# Side-chain replacements in a minibinder against an HK97 gp10 family phage protein

The target was an HK97 gp10 family phage protein.

Target sequence: MKFNYNIKVTDNTPQLHEALEAWVERVLTIWGMKVQDYAQLLVPTGTADSTGIEGYVGGALKASITYVVSAAQKIVTIGSNLFYSVYVELGTGIFAEKGNGRKTPWVWQDFNGKWHFTRGMAPRPFLRPAVEDHIKELQEIAVREAEKGE

Starting binder sequence: MARRRGRRNVQVLETEDIPLNDEGDSPLVIYEVYEDEDGDEVLEATFQLYLIGIVRAFLRRFLQ

Predicted complex (target, then binder):
């Protein structure tokens, strides 16, 4: 005789999957928003003349910082596609952080017609400190959001 | 337009760990510079979640 086991193993795989996906989306979204906000606060103010970066407009760089979440890939990306974002973060010329900057001086002309002679600019990071100064907060967000899934 | 097919000249600047627990959940932050399909230089930070310990924590919740 075969026993009809009335022991039901509850399959919570769909519920676990849903809870995990919700957690991923919440954490990545909050991390994206926080890093975007912190990075925007660190963007150097001013223009080309005050920063020494040809074509620099601080409001444009600040506005260009966005984040994109892909919950399916389990990533969030924060960044800027303005070309001088790289120059601000890493520096230029002989001061370039990776040593890959132009080694010879150059000149550029600002909007007022004034000529500038330069060997480069030191890094003024805004993106990396936006994350690295807040690691504990980002960790706490992940833990906090897991508790909300209860 | 098909120029969104990939990133060119990707340079990884550095990586950073965000340890979430003792069970090996350690998301990486990867800082990159690359050229997008329009030829614009892009600076990004990307967080990638590794979820083994988190899954185990969720399982403990549902098994109680």
């Amino acid at each position: 005789m075969k026993f009809n086991y009335n022991i039901k193993v509850t399959d919570n795989t769909p519920q676990l999957h849903e809870a995990l996906e919700a957690w991923v989306e919440r954490v990545l979204t909050i991390w994206g928003m926080k890093v975007q906000d912190y990075a925007q606060l660190l963007v150097p103010t001013g223009t080309a003349d005050s920063t020494g970066i040809e074509g620099y407009v601080g409001g444009a760089l600040k506005a260009s910082i966005t984040y994109v979440v892909s919950a399916a890939q389990k990533i969030v990306t924060i960044g800027s596609n303005l070309f001088y974002s790289v120059y601000v973060e890493l520096g230029t010329g002989i001061f370039a952080e990776k040593g890959n900057g132009r080694k010879t001086p150059w000149v550029w002309q600002d909007f007022n017609g004034k000529w500038h002679f330069t060997r480069g600019m030191a890094p003024r990071p805004f993106l990396r400190p936006a994350v690295e100064d807040h690691i504990k907060e980002l960790q706490e967000i992940a833990v906090r959001e897991a508790e909300k899934g209860e | 337009m098909a120029r969104r097919r990939g990133r060119r000249n990707v340079q990884v600047l550095e990586t950073e760990d965000i340890p979430l627990n003792d069970e090996g959940d350690s998301p990486l932050v990867i800082y990159e510079v690359y050229e997008d399909e329009d030829g614009d230089e892009v600076l990004e930070a990307t967080f990638q979640l590794y979820l083994i310990g988190i899954v185990r924590a969720f399982l403990r919740r549902f098994l109680q």

All structures and outcomes here were computed, and none was checked by experiment.

1. The first mutant, Val29Leu with Arg61Tyr, was expected to hurt binding relative to the starting design, which remained the parent sequence. On the binder's second strand, Val29 had rested against target Val131, whereas leucine found no stable partner. In the binder's helix, Tyr61 touched target Ala146 but lacked arginine's hydrogen bond to that residue's backbone. Either loss could have been responsible.

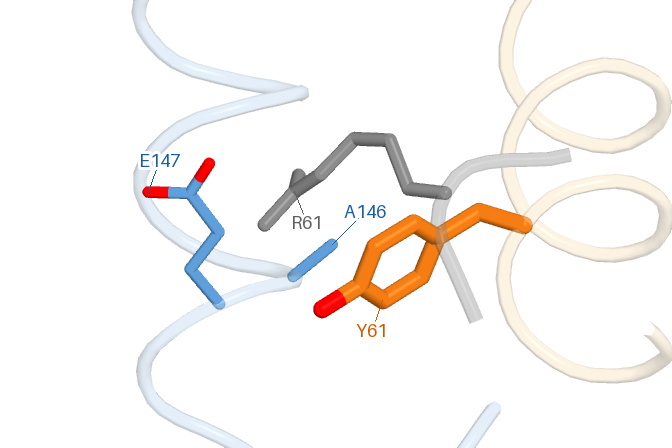
Arg61Tyr near target Ala146 and Glu147, with the old binder laid onto the new pose, the old side chain in gray, the new in orange and target residues in blue. The close-ups each come from a single predicted structure, whose polar contacts are dashed; the text goes by what most predictions agree on, which may be fewer bonds.

2. Ala57Lys and Leu59Ala, both in the binder's helix, were together expected to help, and were carried forward. Lys57 reached target Ala146, where alanine had made no lasting contact, while Ala59 only grazed target Leu16. Binder Phe58 traded target Leu16 for Ala146, and binder Phe62 gained a backbone hydrogen bond to target Asn12. The helix may have settled more favorably, though neither replacement could be credited alone.

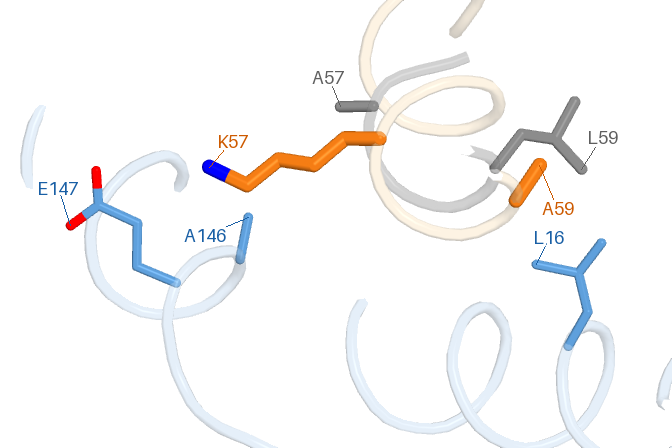
Ala57Lys and Leu59Ala with target Leu16, Ala146 and Glu147.

3. Combining Ile54Tyr with Phe58Arg was expected to hurt, and the parent sequence was kept. Tyr54 retained the binder helix's contact with target Trp23 and added target Leu20 and Ala146. Arg58, however, left the patch of target Ala19, Leu20, Trp23 and Ala146, instead touching target Leu16 and hydrogen bonding to the backbone of Gly149. A charged side chain was probably a poor substitute for an aromatic ring on this nonpolar surface.

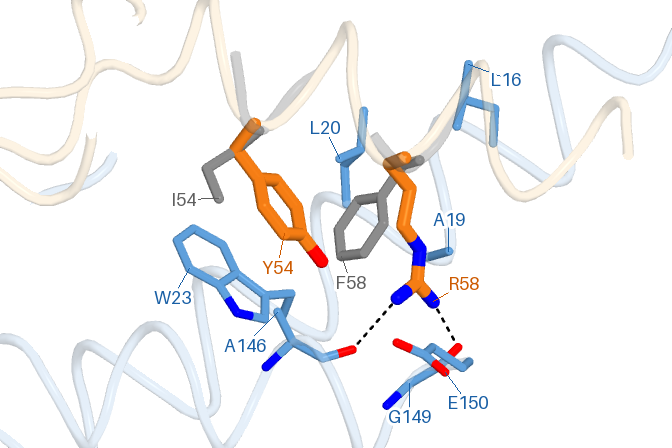
Phe58Arg and Ile54Tyr with target Leu16, Ala19, Leu20, Trp23, Ala146 and Gly149.

4. Gln11Val with Leu49Asp was expected to hurt and was set aside. Binder position 11, on the first strand, had hardly engaged the target. Leu49, on the third strand, had nestled against target Val24, Leu28 and Trp31 while pairing its backbone with target Lys74. Aspartate kept none of this, plausibly because moving a carboxylate from water into a hydrophobic site is costly.

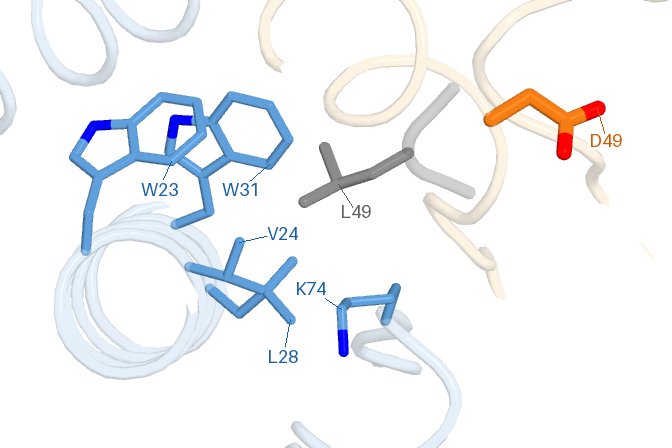
Leu49Asp with target Trp23, Val24, Leu28, Trp31 and Lys74.

5. The single replacement Leu51Met was expected to make little difference, so leucine stayed. In the loop before the binder's helix, methionine preserved the contact with target Trp23 and also reached target Val24 and Lys74. Both hydrophobic side chains seemed to suit the site, and touching more residues brought no predicted advantage.

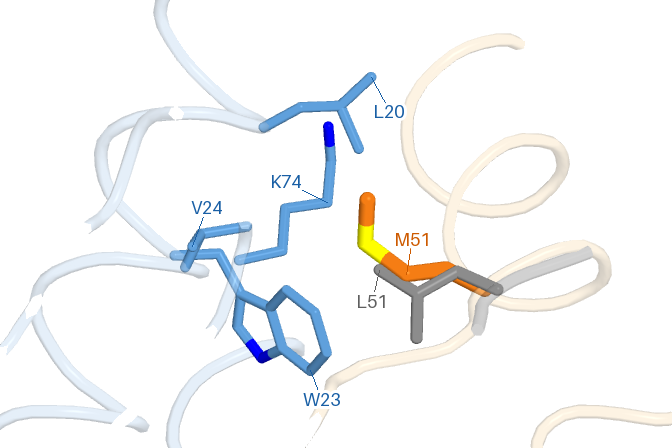
Leu51Met beside target Leu20, Trp23, Val24 and Lys74.

6. Leu49Gln and Phe62Ser were expected to hurt badly, and neither was retained. Gln49 kept the backbone pairing with target Lys74 and still met target Leu28 and Trp31, but lost Val24. Near the end of the binder's helix, Ser62 kept the backbone hydrogen bond to target Asn12 but lost the ring's packing against target Asn12, Gln15, Leu16 and Ala19. Since the hydrogen bonds survived, reduced nonpolar packing was the likelier cause.

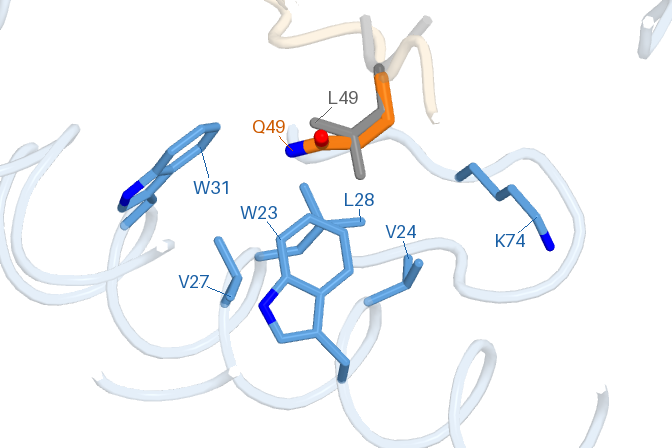
Leu49Gln with target Trp23, Val24, Val27, Leu28, Trp31 and Lys74.

7. Pairing Glu44Tyr with Lys57Met was expected to hurt considerably, leaving the parent sequence in place. Met57 touched target Ala146 as lysine had. On the binder's third strand, Tyr44 extended beyond target Thr77 to Gly79 and Ser80, while its neighbor Leu43 lost both its backbone pairing with target Ser80 and its contact with target Phe126. The bulky ring may have disturbed the strand pairing, although it was never tested alone.

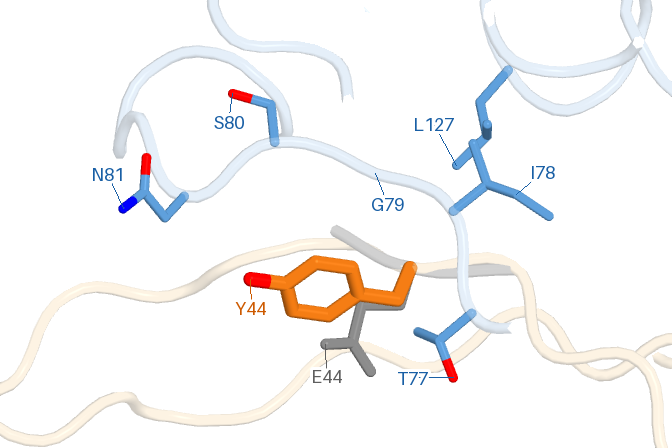
Glu44Tyr alongside target Thr77, Ile78, Gly79, Ser80, Asn81 and Leu127.

8. Arg3Leu with Leu43Gln was expected to hurt severely and was dropped. The mutant could not be placed reliably on the target, so only the old contacts offered clues. Arg3, in the binder's opening loop, had merely brushed the target. Leu43 had paired with the backbone of target Ser80 and sat among target Ser85, Glu89, Phe126 and Leu127, making its replacement by a polar amide the stronger suspect.

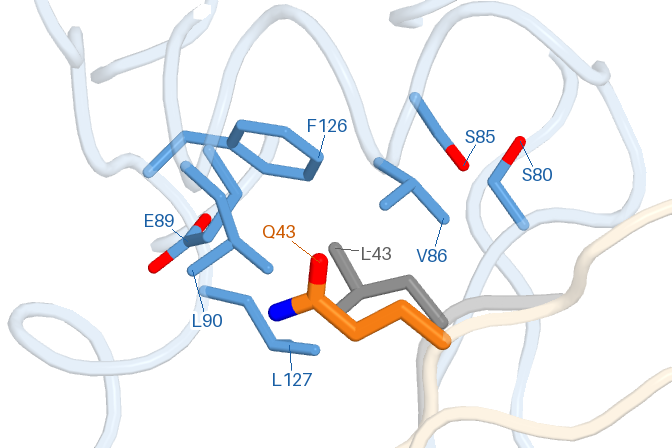
Leu43Gln with target Ser80, Ser85, Glu89, Phe126 and Leu127.

9. Glu14Gly and Val33Met were expected to help, and both joined the parent sequence. On the binder's first strand, Glu14 had touched target Arg128 but also lain near the negative charge of target Glu132, and glycine engaged neither. Met33, on the second strand, kept the contact with target Val86. Elsewhere, binder Glu41 met target Phe83, and binder Gln48 gained a hydrogen bond to the backbone of target Lys74. Relief of charge repulsion or a better fit by methionine could have contributed.

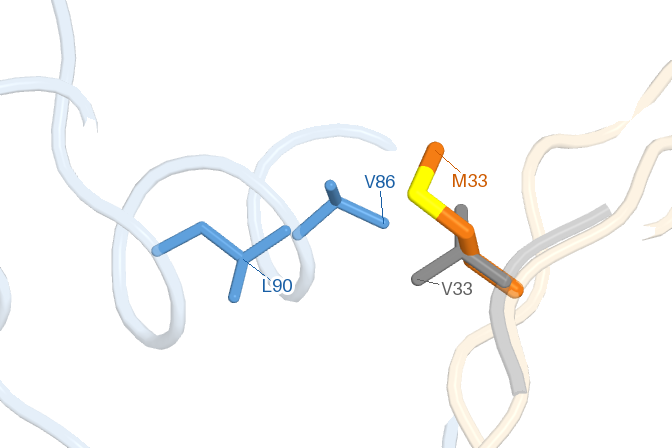
Val33Met beside target Val86 and Leu90.

10. Introducing Leu49Tyr and Arg61Tyr was expected to hurt greatly, so the parent sequence stood. Tyr49 still lay on the hydrophobic patch and even reached target Val27, but its backbone pairing with target Lys74 disappeared, as did the hydrogen bonds from binder Gln48. Tyr61 gave up a salt bridge to target Glu150 and hydrogen bonds to the backbone of target Ala146 and Lys148. An oversized ring at 49 and the missing charge at 61 were both plausible causes.

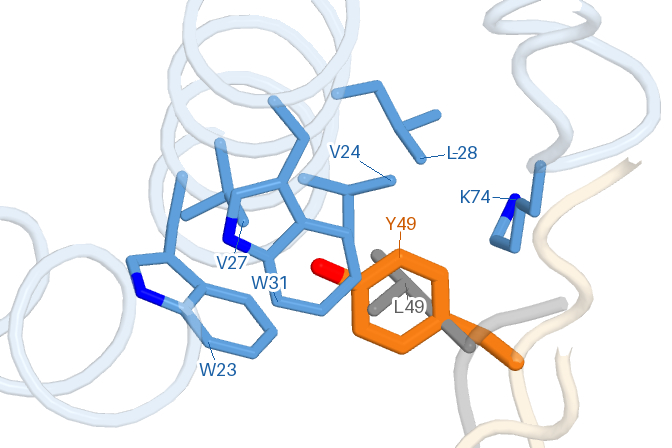
Leu49Tyr with target Trp23, Val24, Val27, Leu28, Trp31 and Lys74.

11. Glu41Arg with Gln48Glu, both on the binder's third strand, was expected neither to help nor to hurt, and was not adopted. Arg41 exchanged contact with target Phe83 for packing and a hydrogen bond with target Tyr87. Glu48 stayed against target Ile75 but stopped bonding to the backbone of target Gln73 and Lys74, consistent with losing the amide's hydrogen bond donor. The changes may have cancelled, or each may have mattered little.

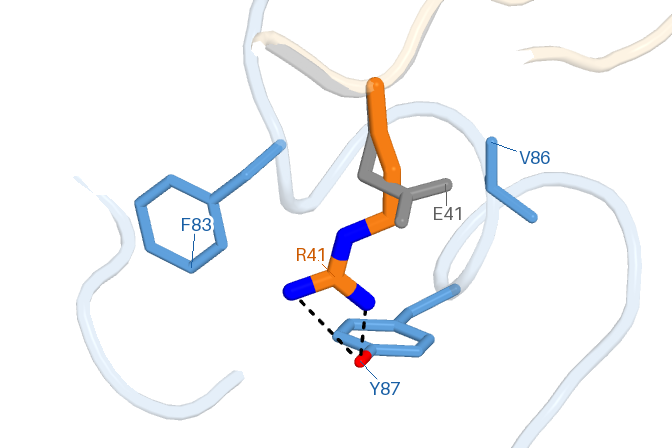
Glu41Arg near target Phe83, Val86 and Tyr87.

12. Val42Asn and Leu49Glu were expected to hurt severely and went no further. No dependable model of the complex emerged. In the parent sequence, Val42 had touched target Asn81, and Leu49 had covered target Trp23, Val24, Leu28 and Trp31. A charge facing that hydrophobic cluster was a likely problem, though a contribution from Asn42 could not be excluded.

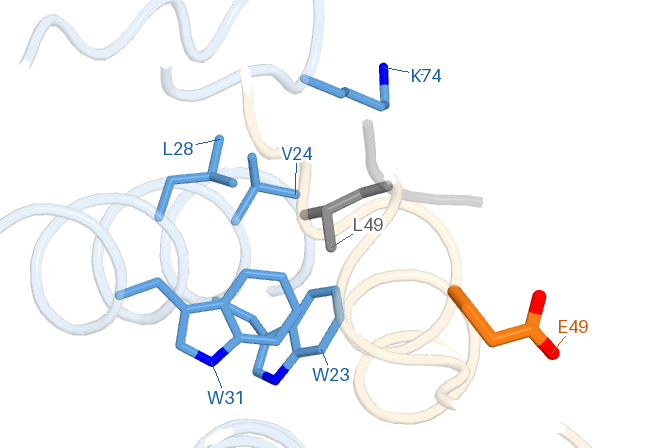
Leu49Glu, with the mutant laid onto the earlier design's pose, near target Trp23, Val24, Leu28, Trp31 and Lys74.

13. On its own, Leu49Gln was expected to hurt badly, and leucine was kept. Glutamine held on to target Leu28 only, losing target Trp23, Val24 and Trp31 and the backbone pairing with Lys74. Next door, binder Gln48 lost its hydrogen bonds and its contact with target Ile75. This mutant isolated position 49 and suggested that leucine's fit also held the adjoining stretch of strand in place.

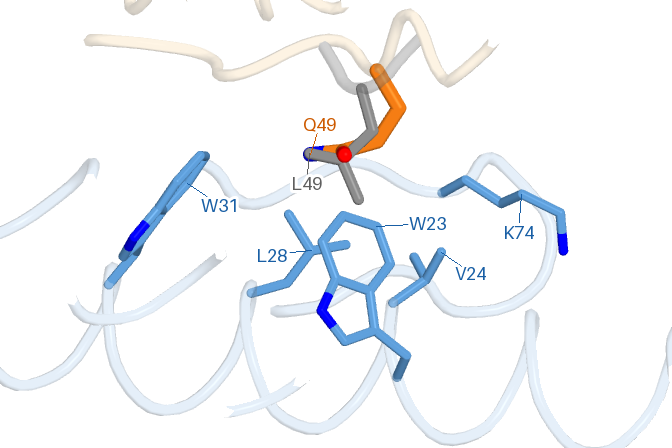
Leu49Gln with target Trp23, Val24, Leu28, Trp31 and Lys74.

14. Glu41Pro was expected to leave binding much as it was, and the parent sequence did not change. Proline leaned on target Phe83 just as glutamate had. Proline often disrupts strands because it lacks a backbone amide hydrogen, but it was perhaps tolerated because binder position 41 lay outside the stretch paired with the target's backbone.

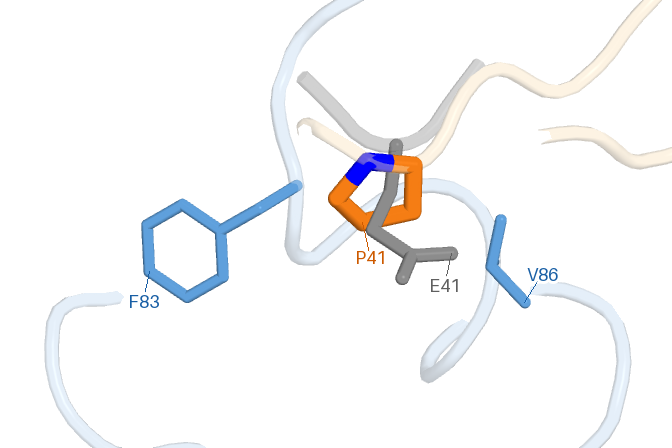
Glu41Pro beside target Phe83 and Val86.

15. Together, Val12Glu and Val42Tyr were expected to hurt, and both were discarded. Binder position 12 still only skimmed target Lys98, and Tyr42 met target Asn81 as valine had. Farther along, binder Gln48 lost its hydrogen bond to target Lys74, while binder Leu49 gained packing there. The contacts did not clearly explain the outcome.

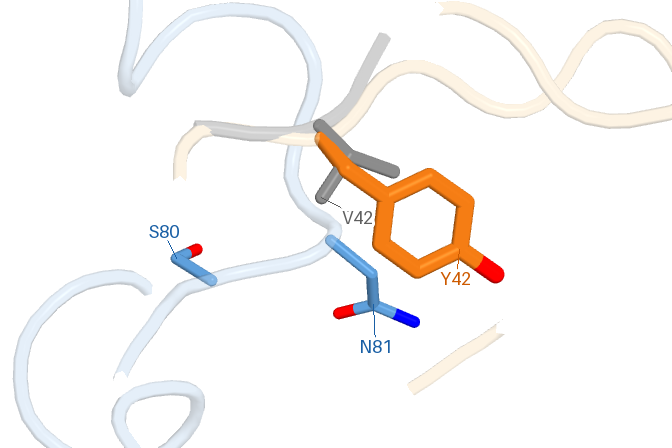
Val42Tyr next to target Ser80 and Asn81.

16. Pro27Val, on the binder's second strand, was expected to help and entered the parent sequence. Like proline, valine rested on target Trp31. The binder's loop residue Leu20 left target Trp23 and gained target Trp31 and Gln139, and binder Leu49 added packing against target Lys74. Valine's branched side chain favors strand geometry, so it may have improved the arrangement of the surrounding hydrophobic residues.

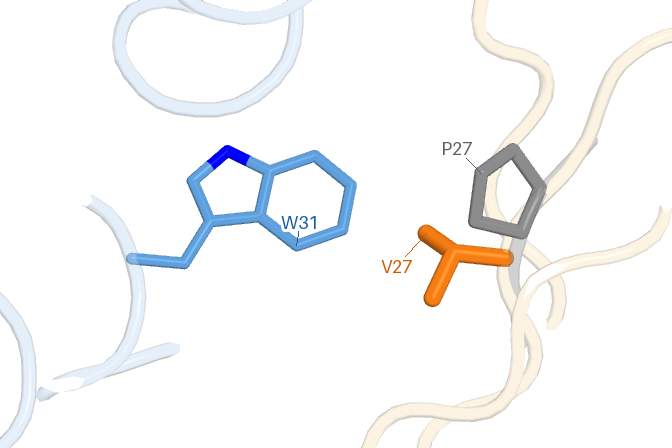
Pro27Val against target Trp31.

17. Little change was expected from Glu44Asp with Ala59Met, and neither was carried forward. Asp44 kept glutamate's charge and its contact with target Thr77, and Met59 touched target Leu16 as alanine had. Both binder positions appeared to tolerate these changes in length, which preserved their chemistry.

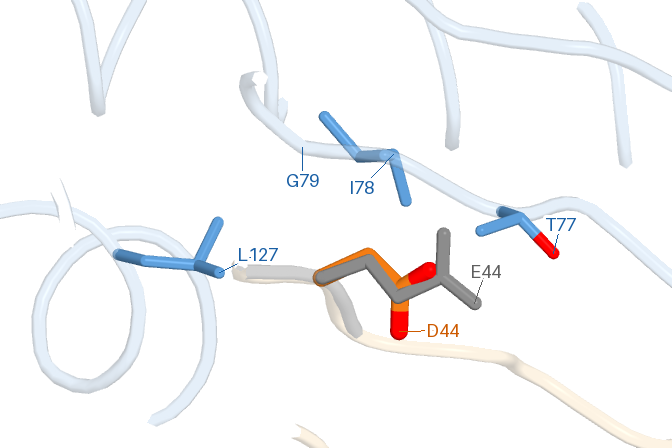
Glu44Asp with target Thr77, Ile78, Gly79 and Leu127.

18. Glu16His was expected to have no appreciable effect, so the parent sequence was retained. On the binder's first strand, Glu16 had sat near the like charge of target Glu132. Histidine hydrogen bonded to that residue and touched target Ile135, and binder Tyr31 also gained a hydrogen bond to target Glu132. Why these favorable-looking contacts gave no predicted benefit was unclear.

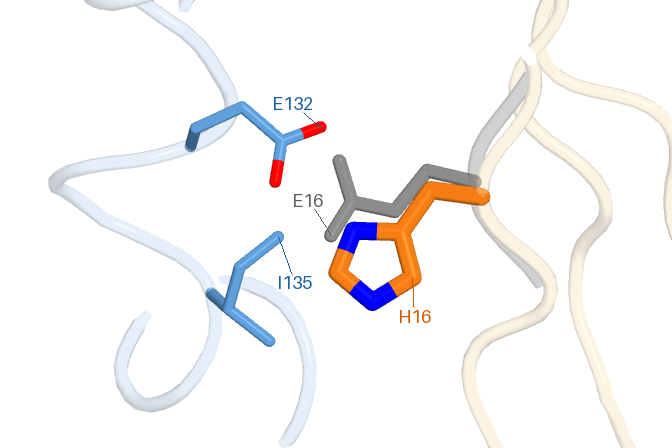
Glu16His near target Glu132 and Ile135.

The best design overall was mutant 16, which carried Glu14Gly, Pro27Val, Val33Met, Ala57Lys and Leu59Ala. Its interface was modelled with confidence and was predicted to be far better than that of the starting design.

Final binder sequence: MARRRGRRNVQVLGTEDIPLNDEGDSVLVIYEMYEDEDGDEVLEATFQLYLIGIVRKFARRFLQ

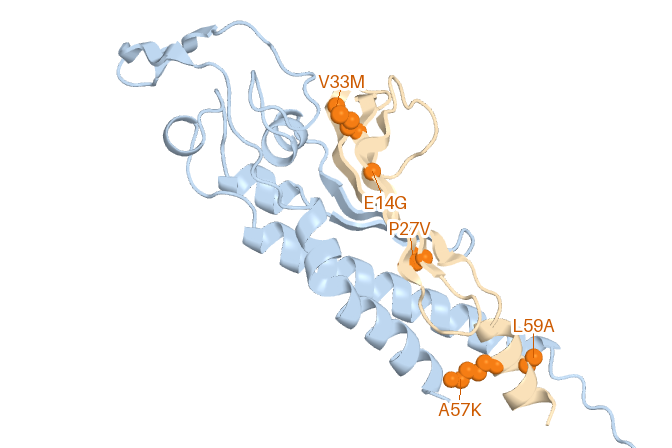
The whole final complex, with the target in pale blue, the binder in pale orange and side chains that differ from the start as orange spheres.

The predictions favored a binder whose third strand paired with the target's backbone, through binder Leu43, Ala45, Phe47 and Leu49 opposite target Ser80, Ile78, Val76 and Lys74, while presenting nonpolar side chains to the target's helices. The clearest preference was for leucine at binder position 49, against target Val24, Leu28 and Trp31. Every mutant with aspartate, glutamate, glutamine or tyrosine there fared worse, although only glutamine was tested alone. Leucine also appeared preferable at 43. Binder Phe47 was extensively packed but never varied.

Around that strand, the predictions favored valine at binder position 27 against target Trp31. Paired replacements pointed, less firmly, to phenylalanines at binder positions 58 and 62 along the target helix bearing Leu16, Ala19 and Trp23, and to arginine at 61 near the target's C-terminus. Binder Gly14 with Met33, and Lys57 with Ala59, were favored as pairs, whereas positions 16, 41 and 51 tolerated the alternatives tried. The changes to avoid, on these predictions, were polar or charged replacements of the hydrophobic anchors, and bulky rings at binder positions 44 and 49, where extra contacts came with broken backbone pairing.